A glutamate, flanked by two serines, sits in a loop between a helix and a strand of our target, the bacterial UPF0102 protein GX554_04460. The binder was a nanobody, mutated step by step, and its residues are numbered sequentially along the chain rather than by an antibody scheme. Every complex you will meet was modeled, and every binding outcome was predicted from those models, not measured.

Here is the target: MDKRSKGAAGEELAVRYLKKRRYKILCRNFRTKSGEIDIIASKNNATVFIEVKLRNSASFGYPYEAVDKTKATHLQKTALAYLIQNNLSESPCKFEIVSILKDGDEYKIDIIPLDL

And here is the starting nanobody: QVQLQESGGGLVQPGGSLRLSCAASGLTLSNYNMGWFRQAPGKEREFVAMILRFLNRTDYADSVKGRFTISRDNGKNTVYLQMDSLKPEDTAVYYCAANRGLLRGWRGIGKIDSWGQGTQVTVSS

Here is the predicted structure of the unmutated complex.
């Protein structure tokens, strides 16, 4: 399996998990000149910008690890573009990580706040 | 219910420093532009500094540029104002303010959604 196949499988797991948690999926793979956001959803009248991280071992960093400043800037510019395009510029929003850890034949999925 | 609580005010000599804190409850800091305003006796409340919810962008009144630094810690749900090289004209009650918006900072008091109670800063010999 190549990286694209694993990435697509991880995103699909994230979408299913989010739907079970009452997220409404608004957009997937939203892209601008500034960057890309894996999943955009709504929950509790807030727009949620979501990055999906698929990991094969718990020995690699924990899911709450902050993105670096460059990635954070790109995420924020991309999120701002979405909010403006959709007339949501004064609406609440948040950034989250969907962390997927493969543990044998099962997956452990967590939704973690991403502080930017 | 949104509550903003300032602390760190006090009496300081000219040239001194103070750090103000604003602890927020009932809101998620990353959803708000956060700022500081001040009001001297007999004057209108005026803009001091603001940090936008996106891109770590800050805005300052000309009178405080280079001397004051606004910052935030979203994990502690707290905004700070580091005030250096204080002058007697900085004497005022300082108010924490929150505004919900994506665009550039809001300098007018009419755009503020929530205010703190204020903390007194006095700069005198």
């Amino acid at each position: 399996m190549d990286k694209r196949s694993k990435g697509a499988a991880g995103e699909e797991l994230a979408v299913r998990y989010l739907k079970k948690r009452r997220y409404k999926i608004l957009c997937r793979n939203f892209r601008t000149k500034s960057g890309e956001i894996d999943i955009i959803a709504s929950k509790n009248n807030a727009t949620v910008f979501i990055e999906v991280k698929l990991r094969n071992s718990a020995s690699f960093g924990y899911p709450y690890e902050a993105v670096d400043k460059t990635k954070a800037t790109h995420l924020q510019k991309t999120a701002l573009a979405y909010l403006i395009q959709n007339n949501l510029s004064e609406s609440p929003c948040k950034f989250e990580i969907v962390s997927i850890l493969k543990d044998g034949d099962e997956y452990k999925i967590d939704i973690i706040p991403l502080d930017l | 219910q949104v509550q903003l609580q300032e602390s760190g005010g006090g009496l300081v000599q000219p040239g001194g420093s103070l750090r103000l804190s604003c602890a927020a409850s009932g809101l998620t800091l990353s959803n708000y532009n956060m700022g500081w305003f001040r009001q001297a006796p007999g004057k209108e409340r005026e803009f001091v500094a603001m940090i936008l919810r996106f891109l770590n962008r800050t805005d300052y009144a000309d009178s405080v540029k280079g001397r004051f630094t606004i910052s935030r810690d979203n994990g502690k749900n707290t905004v700070y104002l580091q005030m250096d090289s204080l002058k007697p004209e900085d004497t005022a009650v300082y108010y924490c303010a929150a505004n919900r918006g994506l665009l550039r900072g809001w300098r007018g008091i009419g755009k503020i959604d929530s205010w703190g109670q204020g903390t007194q800063v006095t700069v005198s010999s």

We begin with L102G, in the binder's CDR3. The starting nanobody could not be placed reliably on the target, so Leu102 had no contacts we could trust. The computed result was essentially unaltered binding. Gly102 brushed the target's Ser89, Glu90 and Ser91, contacts that were probably too light to matter, and the mutation was not kept.

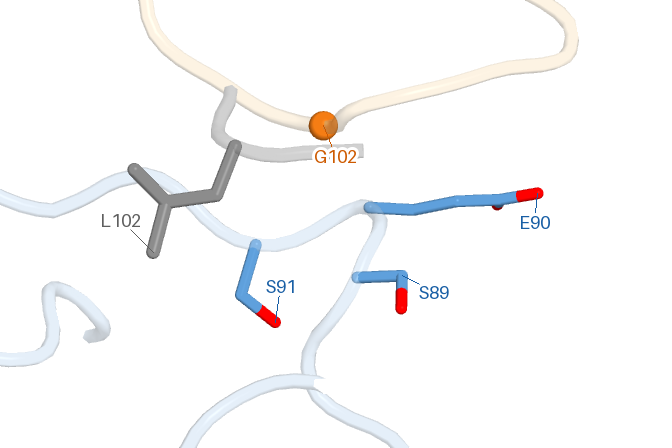
L102G beside the target's Ser89, Glu90 and Ser91, with the old binder laid onto the new pose, the old side chain in gray, the new residue in orange and the target in blue. Throughout, dashed lines are the polar contacts of just the one model drawn; the text counts only contacts that most of the models share.

Next came R53W+L55N, in CDR2, where neither Arg53 nor Leu55 yet had a known partner. Carrying this pair, the binder was predicted to attach less firmly. Its placement remained uncertain, so no contacts explained the loss. One mutation exchanged a positive charge for a large aromatic ring, the other a hydrophobic side chain for an amide, and either could have been responsible.

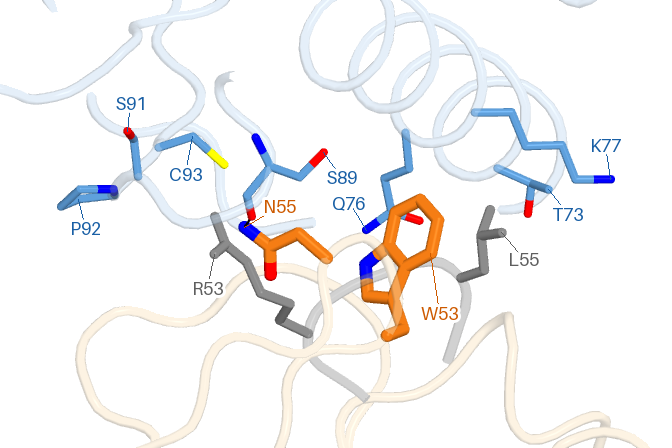
R53W+L55N, with target residues including Gln76, Lys77, Pro92 and Cys93.

L55S changed that same unplaced leucine on its own. It yielded a binder expected to grip the target less firmly than the starting one. Again the model settled on no dependable position. Since both designs with a small polar residue at 55 had lost ground, we might tentatively infer that leucine's hydrophobic surface was useful there.

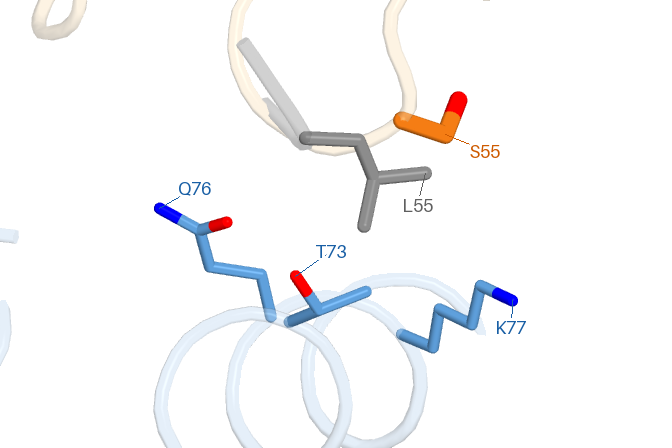
L55S near the target's Thr73, Gln76 and Lys77.

N31V+G101R altered CDR1 and CDR3 together, at an asparagine and a glycine with no established contacts. The predicted outcome was no real change in affinity. Val31 grazed the target's Cys93, while Arg101 lay against the target's Glu90 and formed a salt bridge with it. Opposite charges suit each other, but this pairing brought no net benefit, and the starting sequence stayed in place.

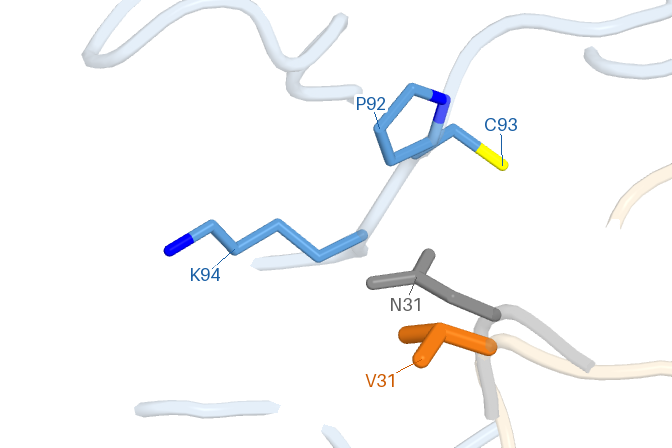
The N31V mutation of this pair, with the target's Pro92, Cys93 and Lys94.

Then came N31G+L55Y, again at residues whose partners were unknown. Following these mutations, the target was predicted to be bound worse than by the starting nanobody. The complex was too uncertain to show why. A large aromatic residue at 55 had fared no better than the small polar ones, though the glycine at 31 might have shared the blame.

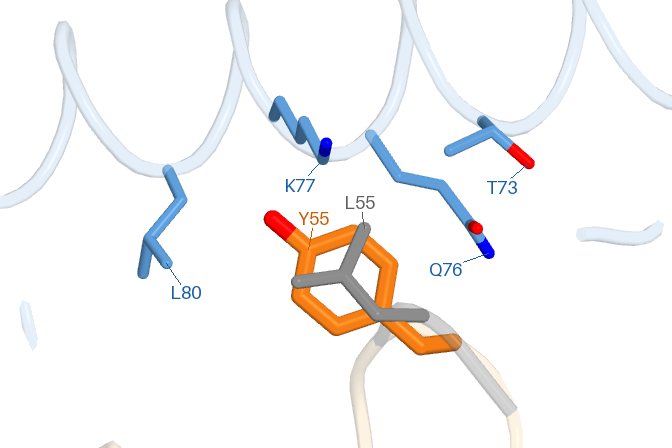
The L55Y mutation of this pair, with the target's Thr73, Gln76, Lys77 and Leu80.

F54L+L103I exchanged one hydrophobic residue for another in both CDR2 and CDR3, where Phe54 and Leu103 had no dependable contacts. Here the computation gave tighter binding, and this became the best design so far. Leu54 rested on the target's Leu80 and Phe95. Ile103 lay against the target's Leu80, Leu83 and Ser89, and made a backbone-to-backbone hydrogen bond with that serine. Two binder loops thus converged on a hydrophobic patch formed by a helix and a strand. Burying that patch probably drove the gain, although this design could not divide the credit between its mutations.

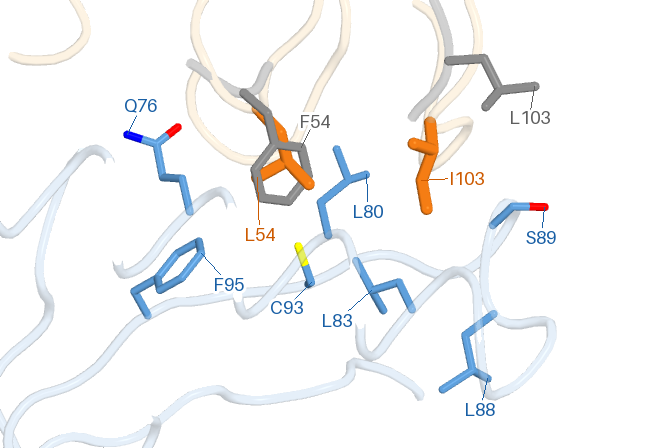
F54L+L103I among target residues including Leu80, Leu83, Ser89 and Phe95.

On that new background came L54R+L102S. Leu54 had been covering the target's Leu80 and Phe95, and Leu102 had leaned on its Glu90. With both replaced, the binder was expected to attach far less firmly. The model could no longer place it with any assurance. A charged arginine is costly to bury against leucine and phenylalanine, which made position 54 the natural suspect, but the serine was not tested separately.

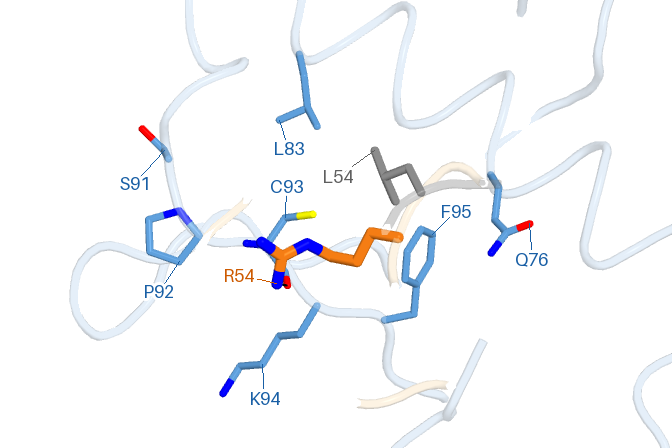
The L54R mutation of this pair, with target residues including Gln76, Leu83, Cys93 and Phe95.

L102G was then tried again, this time removing a leucine that lay against the target's Glu90. It produced a binder predicted to grip more firmly than the best design so far, and it was carried forward. Gly102 formed a backbone-to-backbone hydrogen bond with Glu90, and over in CDR2 the binder's Leu54 picked up the target's Cys93. Losing the side chain may have let CDR3 draw closer to the target's loop. Remember that the same mutation had made little difference at the start. Apparently it paid off only once the hydrophobic contacts were holding the nanobody in position.

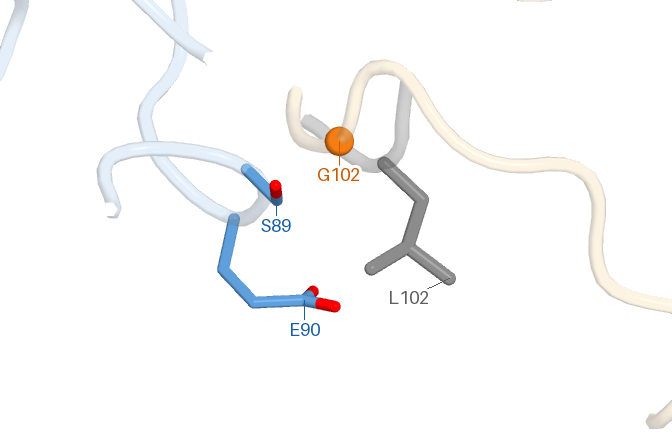
L102G beside the target's Ser89 and Glu90.

G101L+G102N put side chains on two adjacent glycines of CDR3. Gly101 had skimmed the target's Glu90, Ser91 and Pro92, and Gly102 had held the backbone bond to Glu90. The prediction was a loss of affinity. Leu101 only brushed Glu90 and Pro92, while Asn102 leaned on Glu90 without the hydrogen bond. The binder's Leu54 also lost the target's Cys93, and its Arg104 lost the target's Ser89. The added bulk, or the reduced backbone freedom, plausibly undid the close approach, so both glycines stayed.

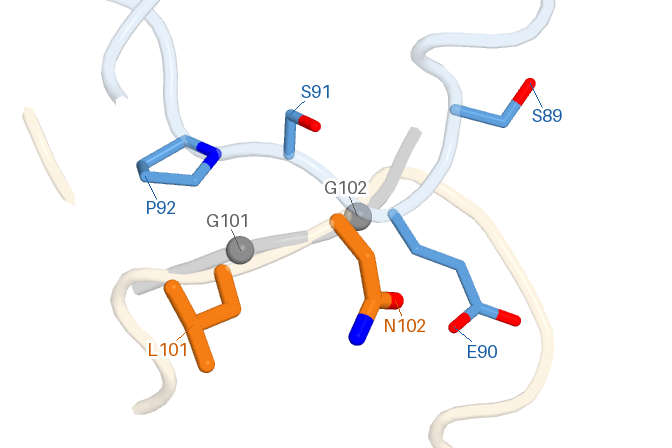
G101L+G102N along the target's Ser89, Glu90, Ser91 and Pro92.

N99R changed a CDR3 asparagine that had made no consistent contact with the target. After this mutation, the target was predicted to be bound better, and we had a new best design so far. Arg99 formed a salt bridge with the target's Glu90, and the binder's Arg53 came to rest on the target's Phe95. Meanwhile the binder gave up the backbone bond from Gly102 to Glu90 and the contact between Arg104 and Ser89. The charge pair seemed to outweigh those losses. An arginine at 101 had reached the same glutamate earlier without a net gain, so position and background probably mattered too.

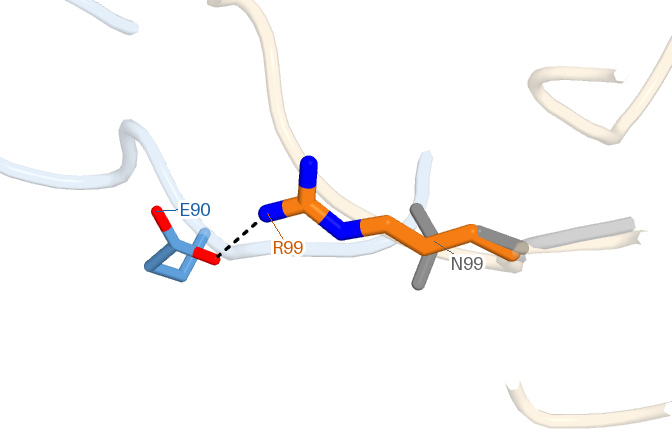
N99R and the target's Glu90.

S30Y took us to CDR1, where Ser30 had been hydrogen bonded to the target's Asp115. The computed binding was weaker. Tyr30 merely grazed Asp115, and the binder's framework residue Asn74 lost its hydrogen bond to the backbone of the target's Leu116. Arg53 also left the target's Phe95. The binder's Gly102 gained a backbone bond to the target's Ser91, and its Arg100 moved away from the similarly charged target Lys94, but this was evidently not enough. A short hydroxyl side chain seemed to fit here where a bulky ring did not.

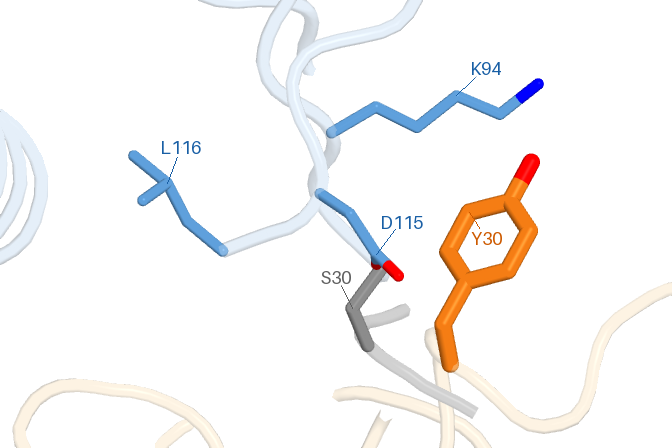
S30Y with the target's Lys94, Asp115 and Leu116.

In R57I+G110S, the CDR2 residue Arg57 had lain against the target's Leu80, while Gly110 in CDR3 had no lasting contact. Bearing these mutations, the binder was predicted to hold on less firmly. Ile57 hardly reached Leu80, Ser110 found no partner, and the binder's Asn74 lost its bond to the target's Leu116. Arginine's long hydrocarbon stem may have covered a leucine that the shorter isoleucine could not, though a change in CDR3 shape from the serine was also possible.

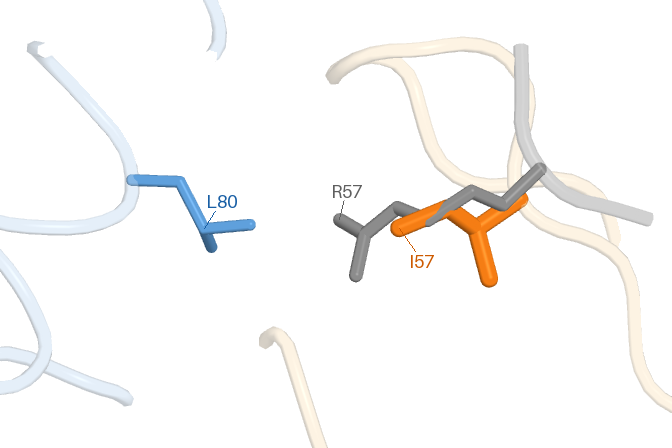
The R57I mutation of this pair, with the target's Leu80.

N31K replaced a CDR1 asparagine that had lightly touched the target's Cys93 and Lys94. This gave a binder with a weaker predicted grip than the best design so far. Lys31 made no stable contact, and the bond from the binder's Asn74 to the target's Leu116 disappeared. Bringing a positive charge toward the target's own lysine may have unsettled this edge of the interface.

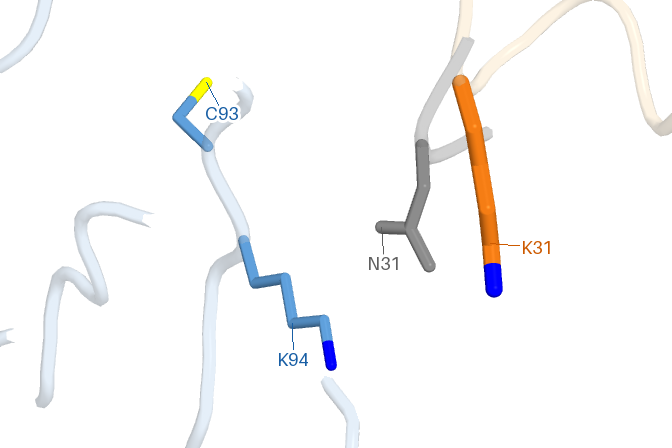
N31K near the target's Cys93 and Lys94.

L29I was a conservative exchange in CDR1, at a leucine with no regular contact with the target. The expected outcome was about the same affinity. Ile29 also stayed clear of the target, so there was presumably little to gain or lose, and the leucine was retained.

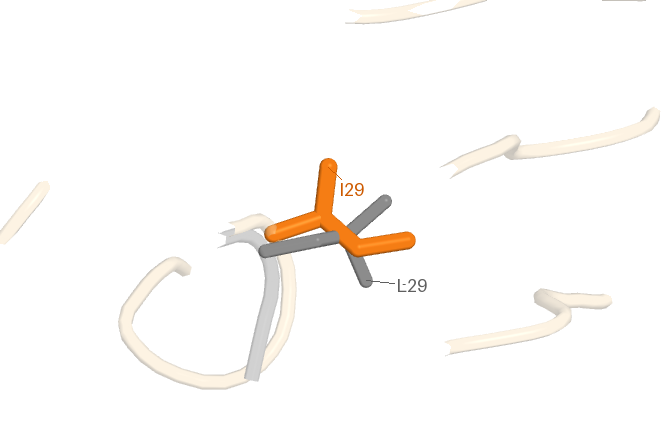
L29I, with no target residue close enough to be drawn.

S30Y+R104G combined the tyrosine with a CDR3 mutation. Ser30 had bonded to the target's Asp115, whereas Arg104 by now had no persistent contact. Following this pair, the target was predicted to be bound far worse. Tyr30 lay on the target's Asp115 and Leu116, and Gly104 made a backbone bond with its Ser89. However, the binder's Asn74 lost its bond to Leu116, and Ile103 lost the target's Ile84. The drop exceeded that of S30Y alone, which suggested an added cost from R104G, perhaps because a glycine loosened the loop right beside Ile103.

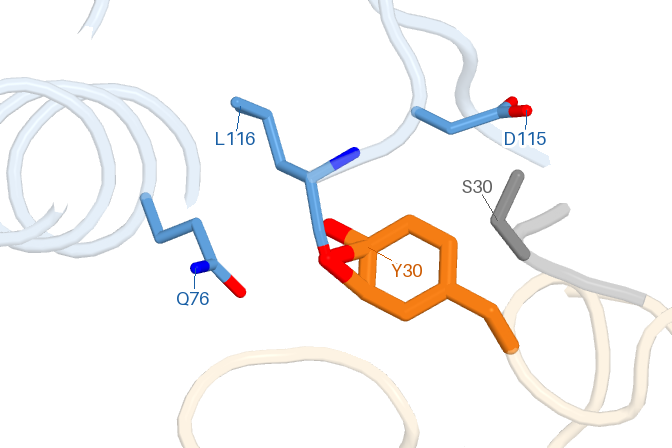
The S30Y mutation of this pair, with the target's Gln76, Asp115 and Leu116.

I103S addressed that isoleucine directly. It had been nestled against the target's Leu80, Leu83, Ile84 and Ser89, with a backbone bond to the serine. The calculation indicated weaker binding. Ser103 kept the backbone bond but lost the side-chain packing, and the binder's Ser30 let go of the target's Asp115. The binder's Arg104 gained both packing and a backbone bond with Ser89, yet the design still fell behind. Extra hydrogen bonding in the loop apparently could not replace hydrophobic cover on the helix.

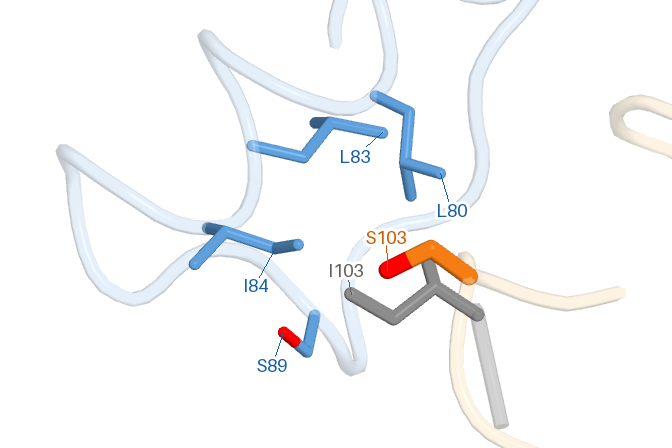
I103S with the target's Leu80, Leu83, Ile84 and Ser89.

L54F restored the original phenylalanine, where Leu54 had been sitting against the target's Gln76, Leu80, Cys93 and Phe95. With the ring back, the binder was expected to attach less firmly. Phe54 kept those partners and added the target's Leu83. The binder's Leu55 gained the target's Leu80, and Gly102 made a backbone bond with the target's Ser89, while Arg57 lost Leu80. The contacts alone did not explain the decline, though the larger ring may have fitted less comfortably. This reversal did support a share of the earlier gain for F54L.

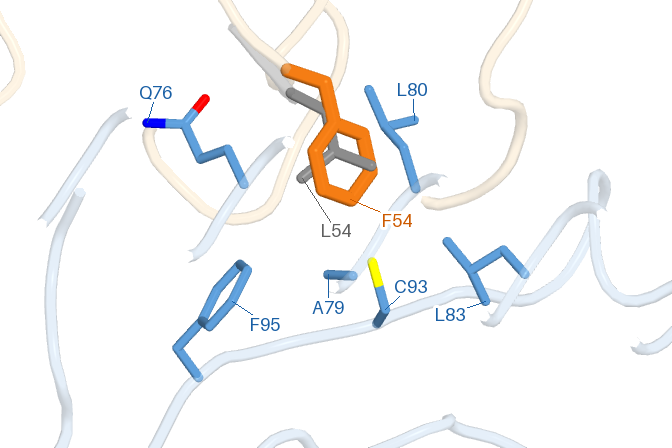
L54F among target residues including Gln76, Leu80, Leu83, Cys93 and Phe95.

S30Y+G108D replaced the serine bonded to the target's Asp115, along with a CDR3 glycine that had no steady partner. It yielded a binder predicted to grip less firmly than the best design so far. Tyr30 now rested on the target's Pro113, and Asp108 stayed out of contact. The binder's Asn31 gained the target's Lys94, but Asn74 again lost Leu116. Every design with Tyr30 had forfeited the hydrogen bonds at both 30 and 74, so the tyrosine could plausibly account for this loss without the aspartate.

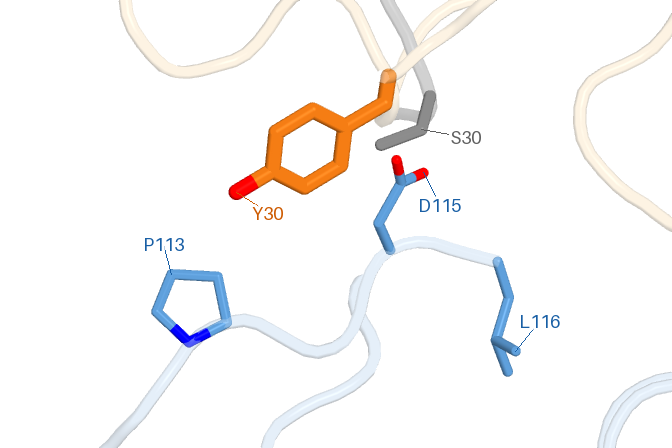
The S30Y mutation of this pair, with the target's Pro113, Asp115 and Leu116.

The best design overall therefore carried F54L+N99R+L102G+L103I. Its predicted binding was far better than that of the start, although its modeled interface was only moderately certain.

Here is its sequence: QVQLQESGGGLVQPGGSLRLSCAASGLTLSNYNMGWFRQAPGKEREFVAMILRLLNRTDYADSVKGRFTISRDNGKNTVYLQMDSLKPEDTAVYYCAARRGGIRGWRGIGKIDSWGQGTQVTVSS

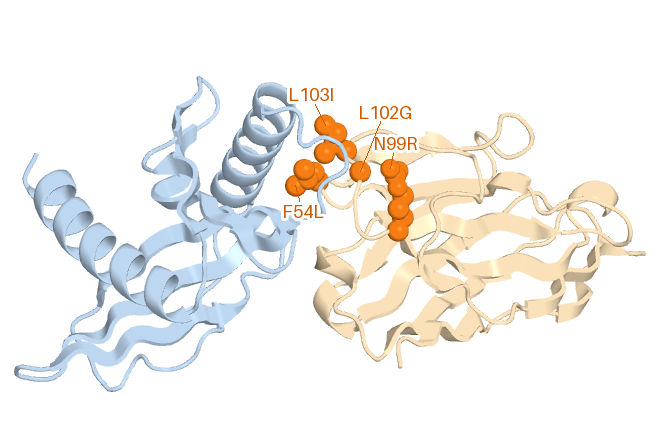
The whole final complex, with the target in pale blue, the binder in pale orange and the side chains that differ from the start as orange spheres.

So what did this target want from a binder? Above all, the predictions favored aliphatic cover for the patch made by the target's Leu80, Leu83, Ile84, Cys93 and Phe95. The binder supplied that with leucine at 54, preferred over phenylalanine, and isoleucine at 103, whose backbone also bonded to the target's Ser89. Around this core, the binder's Arg53 lay on the target's Cys93 and Phe95, its Arg57 on Leu80, and its Leu55 on Thr73, Gln76 and Lys77.

At the target's loop, the predictions favored positive charge and a close approach. The binder's Arg99 and Lys111 formed salt bridges with the target's Glu90, and glycine was preferred at 102 once the core was in place. At the target's tail they favored small polar partners, with the binder's Ser30 bonding to Asp115 and its Asn74 to the backbone of Leu116.

They argued against a small polar residue at binder positions 55 or 103, tyrosine at 30, and lysine at 31 near the target's Lys94. Less certainly, because these came in pairs, they also argued against charge at 54, side chains on both 101 and 102, and glycine at 104. Across these models, keeping the hydrophobic core well fitted and the edge bonds intact tended to count for more than adding contacts.